The target is a carboxymuconolactone decarboxylase family protein from a Myxococcales bacterium.

Target sequence: MSEHRLTLGQRIFVGLYRTMTSVMVGYRDPFVADYVKTYGIGEFMSWAKASYAMHKMLKERWGPVEAQFVVAFAALWSGCRWCGVGHLLAGNLELYKREGELGPVDERWVPKLQMMRDVEVLQELLGHLDDPRWERMARLVERQYLLHAGLVEEESRDDELLQTANTMWEWVVECTITAMDFEPGAIPAPTPLGKDRKLVQRYRDAREQQALEAETRG

Starting minibinder sequence: MSPSKRFLKRIIKLLKDENTEYSLKVARLLELASSGKFKSPEDLIALFEDFFYDFFYYFYDDR

All structures and effects on binding described here are computed predictions, plausible estimates rather than measurements.

## Trial 1: Ile11 and Tyr58

With p.Ile11Val/p.Tyr58Val, the modelled interface improves over the starting design. In the binder's first helix, Val11 keeps contact with target Ala50 but no longer reaches Met54 or Thr164. In its third helix, Val58 gives up the tyrosine's hydrogen bonds to target His55 and Gln68 and its contact with Tyr52, while staying against His55 and Lys56. The backbone hydrogen bond to target Lys59 persists, and binder Tyr57 gains one too.

Smaller side chains may let the helices settle differently, but the contacts do not clearly explain the gain. Both edits are carried forward.

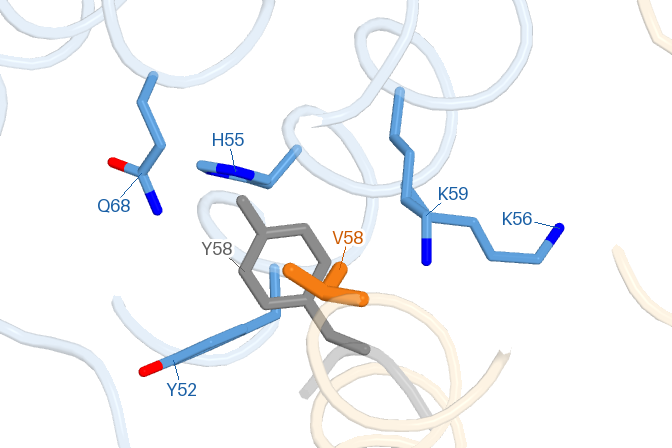
The p.Tyr58Val edit, with the old side chain in gray, the new one in orange, and target Tyr52, His55, Lys56, Lys59 and Gln68 in blue. In every panel, a dashed line is a polar contact in that particular model; some don't hold up in repeat predictions, and the text doesn't count them.

## Trial 2: Arg6 and Phe59

The p.Arg6Gly/p.Phe59Gly variant ranks worse than the best design so far. Binder Arg6 forms a salt bridge with target Glu170, and binder Phe59 rests against target Tyr52, Thr191 and Pro192. Neither glycine makes a lasting contact. Glycine also tends to destabilize helices, so the cost could come from lost contacts, added flexibility or both. The edits are dropped.

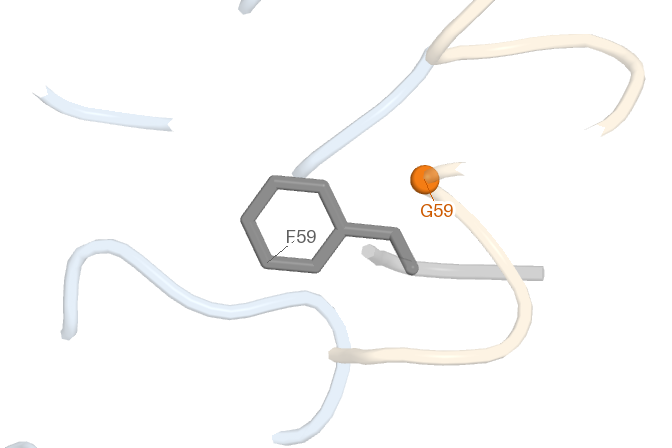
The p.Phe59Gly edit, with the old binder superposed on the new pose and no target residue near enough to draw.

## Trial 3: Glu18 and Asp50

The modelled interaction gets weaker with p.Glu18Leu/p.Asp50Glu. In the first helix, Leu18 removes a negative charge from the vicinity of target Glu60 and meets target Met57. In the third, Glu50 lies against target Lys49 as the aspartate does. These changes look harmless or helpful, and apart from a lost contact between binder Phe55 and target Pro192, little explains the result. Neither edit is kept.

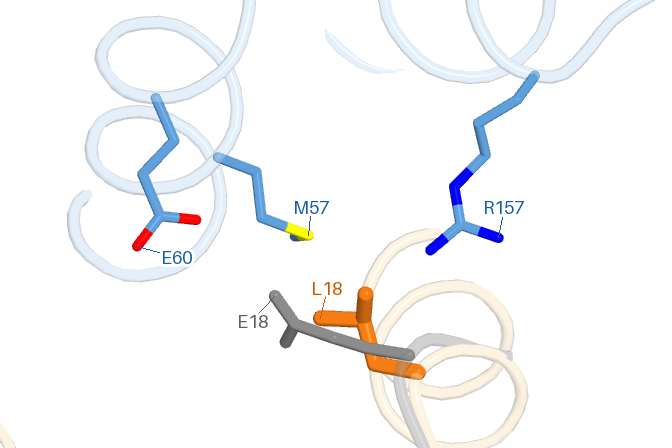
The p.Glu18Leu edit beside target Met57, Glu60 and Arg157.

## Trial 4: Phe51 and Phe59

Together, p.Phe51Tyr/p.Phe59Leu are expected to reduce affinity. Binder Phe51 sits among target Met20, Met24, Ala48, Lys49 and Tyr52. Tyr51 gains a hydrogen bond to target Tyr17 and contact with Met45, but leaves Met20, Met24 and Lys49. Binder Leu59 retains only target Pro192, losing Tyr52 and Thr191.

The new hydrogen bond may be a poor exchange for this largely nonpolar packing, although the two edits cannot be judged separately. Both are discarded.

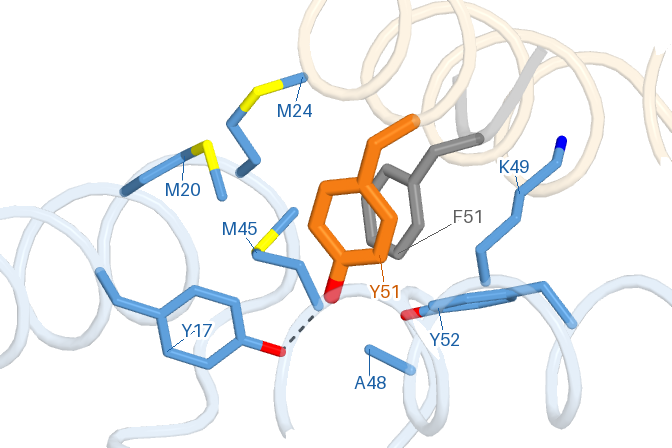
The p.Phe51Tyr edit among target Tyr17, Met20, Met24, Met45, Ala48, Lys49 and Tyr52.

## Trial 5: Phe48 and Asp62

After p.Phe48Tyr/p.Asp62Glu, the modelled interface deteriorates. Either ring at binder position 48 contacts target Met45. The clearer change is in the binder's terminal loop, where Asp62 forms a salt bridge with target Arg98 despite the nearby negative charge of Glu94. The longer Glu62 leaves both and only grazes target Lys59. Losing that ion pair may contribute, but the added hydroxyl at position 48 could also carry a cost. The best design so far stands.

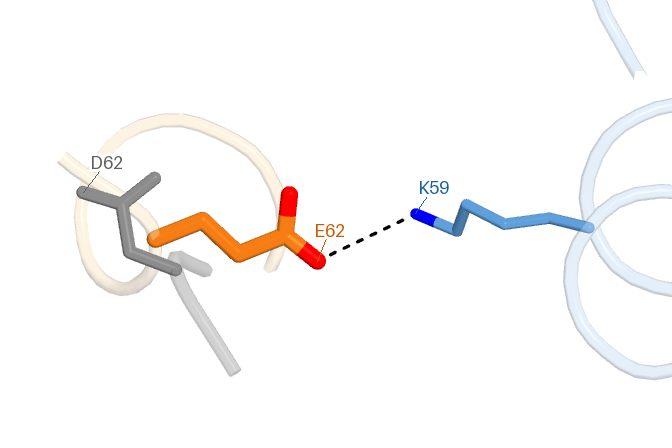
The p.Asp62Glu edit near target Lys59, with the old binder superposed on the new pose.

## Trial 6: Arg10 and Phe55

The design carrying p.Arg10Asn/p.Phe55Leu ranks worse. Binder Arg10 forms a salt bridge with target Glu154 and hydrogen bonds with Thr164 and the Glu160 backbone. The shorter Asn10 loses these bonds, though it touches target Thr164 and hydrogen-bonds to Thr167. Binder Leu55 preserves the phenylalanine's contacts with target Met24, Val25 and Tyr52, but not Pro192.

Asparagine is a poor helix former, and leucine offers less surface than an aromatic ring; either could matter as much as the lost bonds. The pair is set aside.

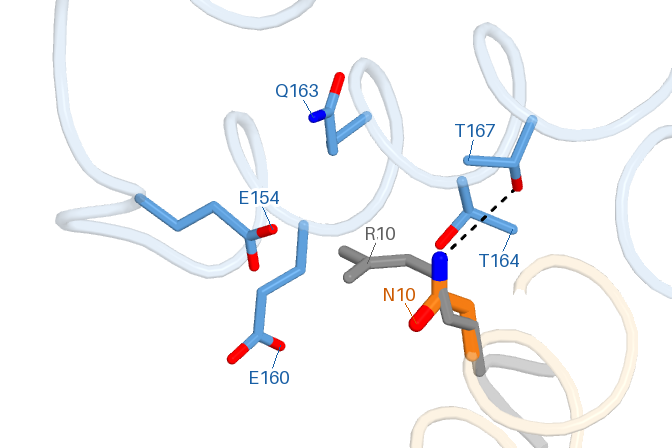
The p.Arg10Asn edit with target Glu154, Glu160, Gln163, Thr164 and Thr167.

## Trial 7: Val26

The single edit p.Val26Ser is expected to enhance affinity. Val26, in the binder's second helix, leans against target Lys49, whereas serine hardly reaches it. Elsewhere, binder Glu18 gains a salt bridge with target Arg157, and binder Ser4 and Tyr57 settle against target Tyr39 and Lys59, respectively.

A small polar side chain may suit the surroundings of a charged lysine better than valine, or the benefit may be indirect, through a shift in the binder's seating. Ser26 is carried forward.

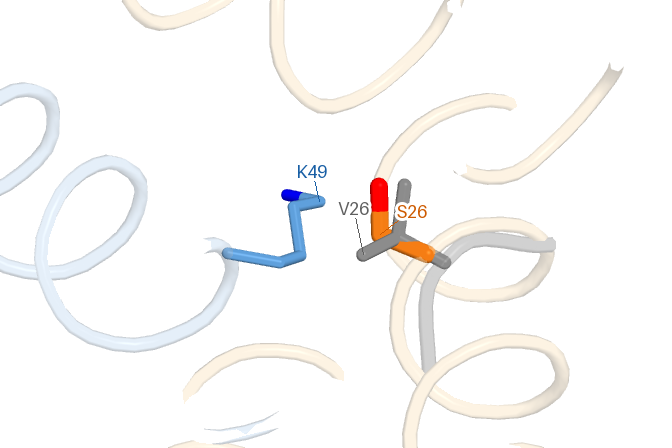
The p.Val26Ser edit next to target Lys49.

## Trial 8: Lys5 and Glu18

With p.Lys5Pro/p.Glu18Met, the design ranks about the same as the best design so far. Binder position 5 exchanges contact with target Glu43 for Trp171. It lies in the first turn of a helix, where proline is more easily accommodated than in the middle. Binder Met18 stays against target Met57 and sheds both the attraction to Arg157 and the repulsion from Glu60, effects that may offset each other. Neither edit is adopted.

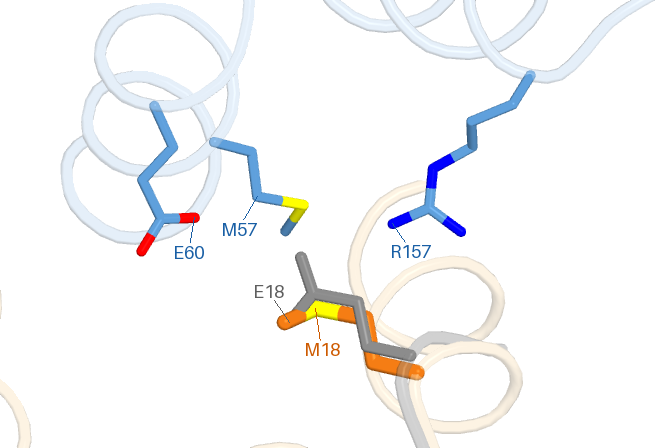
The p.Glu18Met edit with target Met57, Glu60 and Arg157.

## Trial 9: Phe7 and Leu14

The modelled interface deteriorates sharply with p.Phe7Ile/p.Leu14Arg. The binder can no longer be placed reliably, so only the old contacts are informative. Binder Phe7 fills a pocket lined by target Trp47, Ala50, Ser51, Met54, Thr164, Thr167 and Met168. Two turns along the helix, Leu14 meets target Met57, Glu160, Leu161 and Thr164.

Isoleucine probably cannot fill the space of the ring, and arginine would bring a charge into a partly nonpolar site near target Arg157. Either could be responsible, and both are rejected.

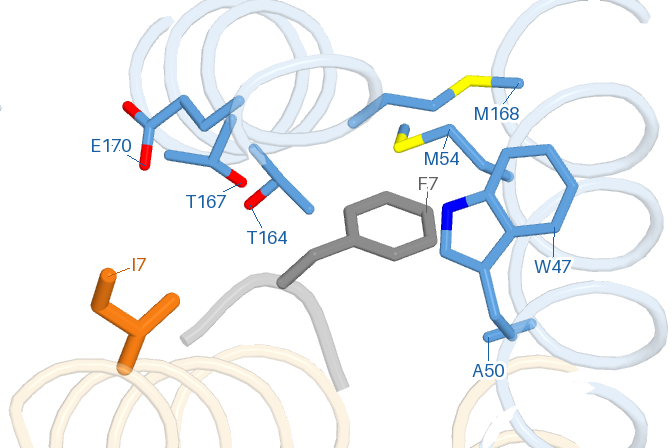
The p.Phe7Ile edit, with the variant superposed on the earlier pose, among target Trp47, Ala50, Met54, Thr164, Thr167, Met168 and Glu170.

## Trial 10: Ser4

Predicted affinity is essentially unchanged by p.Ser4Tyr. Near the start of the first helix, Ser4 touches target Tyr39 and hydrogen-bonds to Glu43. Tyrosine spreads across target Glu43, Ser46, Trp47 and Trp171 and bonds to Ser46 instead. Meanwhile, binder Pro3 loses contact with target Glu174, and binder Lys5 with target Glu43. The larger ring seems to redistribute contacts without a net benefit, and serine stays.

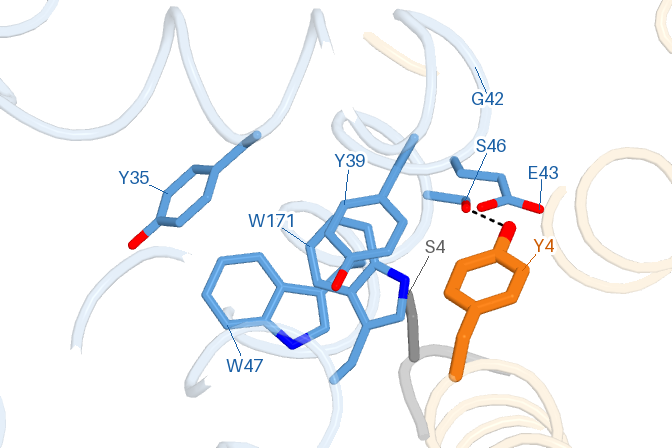
The p.Ser4Tyr edit among target Tyr39, Glu43, Ser46, Trp47 and Trp171.

## Trial 11: Ser4 and Arg10

The combination p.Ser4Tyr/p.Arg10Ser ranks about level with the best design so far. Tyr4 covers the same target residues as in the previous trial, without the hydrogen bond. Binder Ser10 still touches target Thr164 but loses the hydrogen bond to it, the contact with Gln163 and the salt bridge to Glu154.

Since p.Ser4Tyr alone is neutral, the arginine appears dispensable, at least alongside Tyr4. This cautions against blaming the lost salt bridge for the outcome of trial 6. The edits are not retained.

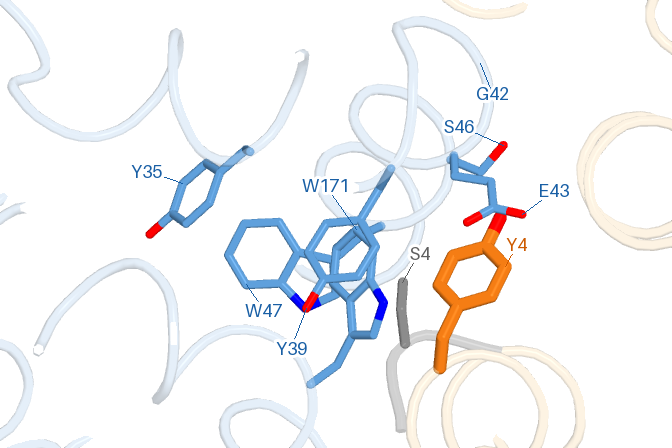
The p.Ser4Tyr edit in this variant, with target Tyr35, Tyr39, Gly42, Glu43, Ser46, Trp47 and Trp171.

## Trial 12: Ala33 and Tyr60

The modelled interaction holds steady with p.Ala33Ser/p.Tyr60Phe. In the second helix, Ala33 only brushes target Gly42 and Ser46, while Ser33 hydrogen-bonds to Ser46. At the end of the third helix, Phe60 keeps the tyrosine's contact with target Pro192 and adds Met24, a reasonable partner for a nonpolar ring. These added contacts bring no evident advantage, so the best design so far is unchanged.

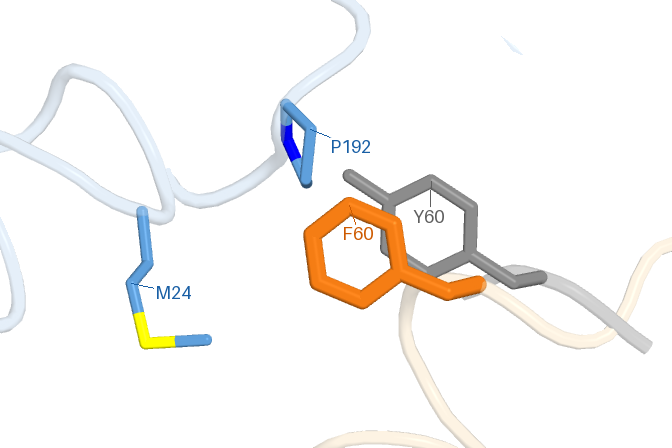
The p.Tyr60Phe edit with target Met24 and Pro192.

## Trial 13: Leu30 and Tyr57

With p.Leu30Lys/p.Tyr57Leu, the modelled interaction gets much weaker. Leu30, in the binder's second helix, nestles against target Ser46, Lys49 and Ala50. Binder Tyr57 lies along target Lys56, Lys59 and Glu60, with a backbone hydrogen bond to Lys59. Neither replacement holds a consistent contact.

Lysine at position 30 may be repelled by target Lys49, and leucine may lack the breadth to cover the long side chains facing position 57. Their shares of the loss are unknown, and both are dropped.

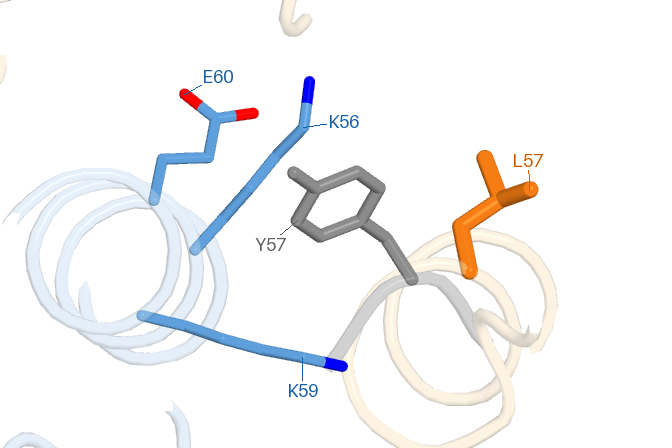
The p.Tyr57Leu edit beside target Lys56, Lys59 and Glu60.

## Trial 14: Leu8 and Leu47

The p.Leu8Thr/p.Leu47Phe variant ranks better than the best design so far. Binder Leu8 rests on target Ser46, whereas Thr8 only skims Ser46, Trp47 and Ala50. In the third helix, Phe47 keeps the leucine's partners, target Met45 and Lys49, and binder Phe59 gains contact with target Pro190.

An aromatic face may fit the methionine and the lysine's hydrocarbon stem more closely, but reduced bulk at position 8 could equally contribute. Both edits are carried forward.

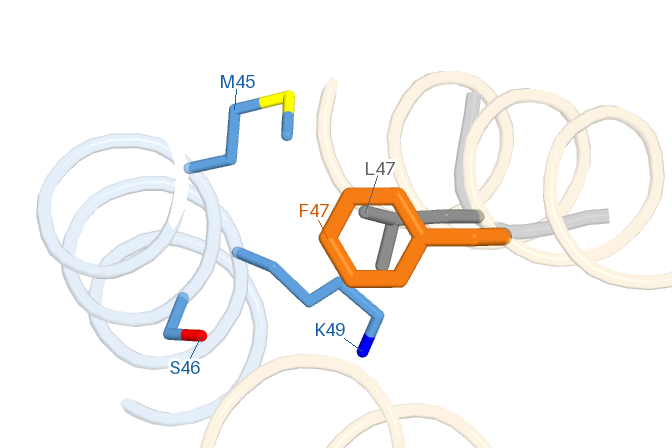
The p.Leu47Phe edit with target Met45, Ser46 and Lys49.

## Trial 15: Leu14

Little change in affinity is expected from p.Leu14Phe. Like leucine, binder Phe14 contacts target Met57, Glu160 and Leu161 and keeps a backbone hydrogen bond with Arg157. It trades packing against target Thr164 for Arg157, which also gains a salt bridge from binder Asp17. The site appears to accept either large nonpolar side chain without rewarding extra size. Leu14 remains.

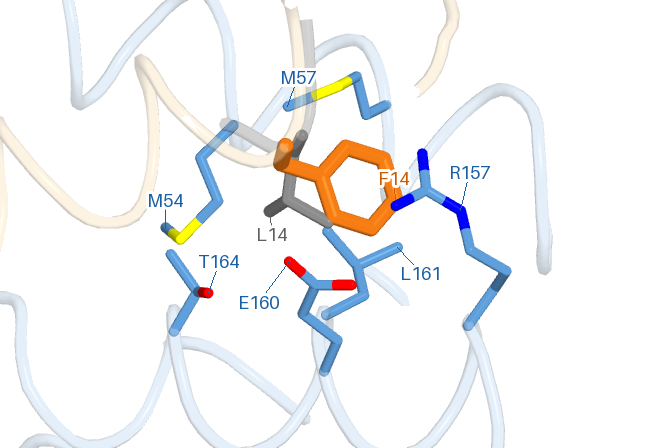
The p.Leu14Phe edit among target Met54, Met57, Arg157, Glu160, Leu161 and Thr164.

## Trial 16: Phe59 and Asp61

After p.Phe59Tyr/p.Asp61Gly, the design ranks much the same. Binder Tyr59 stays against target Tyr52, Thr191 and Pro192, exchanges Pro190 for Val25, and adds a hydrogen bond to Tyr52. In the terminal loop, Gly61 preserves the backbone hydrogen bond to target Lys59, which evidently needs no aspartate side chain. Set beside trials 2 and 4, this suggests a preference for a ring at position 59, though each trial includes a second edit. Neither edit is kept.

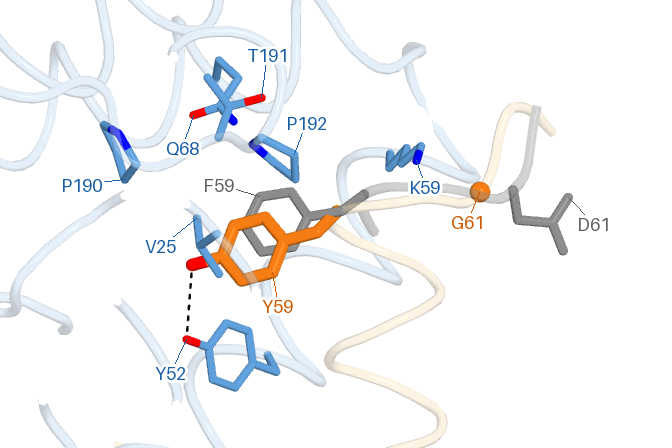
The p.Phe59Tyr/p.Asp61Gly edits with target Val25, Tyr52, Lys59, Gln68, Pro190, Thr191 and Pro192.

## The resulting design

The best design overall comes from trial 14 and carries p.Leu8Thr/p.Ile11Val/p.Val26Ser/p.Leu47Phe/p.Tyr58Val. It ranks far better than the start, and its interface is predicted with confidence.

Final sequence: MSPSKRFTKRVIKLLKDENTEYSLKSARLLELASSGKFKSPEDLIAFFEDFFYDFFYVFYDDR

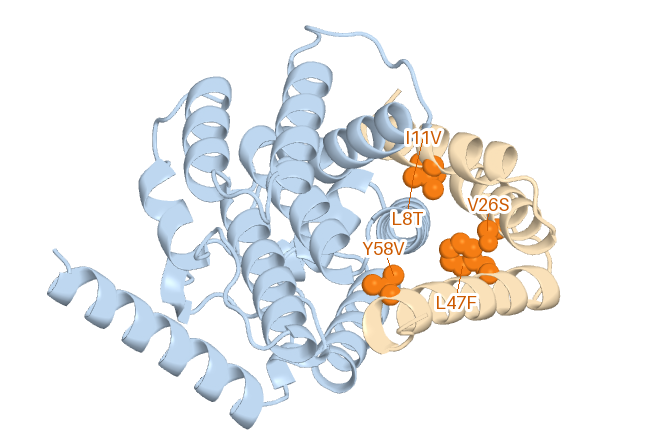
The final complex, with the target in pale blue, the binder in pale orange and side chains that differ from the start as orange spheres.

## What the target asks of a binder

The predictions favor nonpolar anchors on all three binder helices: Phe7 in the target's Trp47, Met54 and Met168 pocket, leucine or phenylalanine at position 14 against target Met57 and Leu161, and Leu30 beside target Lys49 and Ala50. Along the third helix they favor rings, with Phe47 on target Met45, Phe51, Phe55 and an aromatic residue 59 around target Tyr52, and Tyr57 along target Lys56 and Lys59.

Around these anchors, the better designs carry smaller side chains at binder positions 8, 11, 26 and 58, although only Ser26 is tested alone. They also retain salt bridges from binder Arg6 and Asp62 to target Glu170 and Arg98, while that of binder Arg10 seems optional.

On the evidence of paired edits, the changes to avoid are shrinking the aromatic anchors and placing positive charge at binder position 14 or 30. An extra hydrogen bond or a wider spread of contacts does not by itself raise predicted affinity.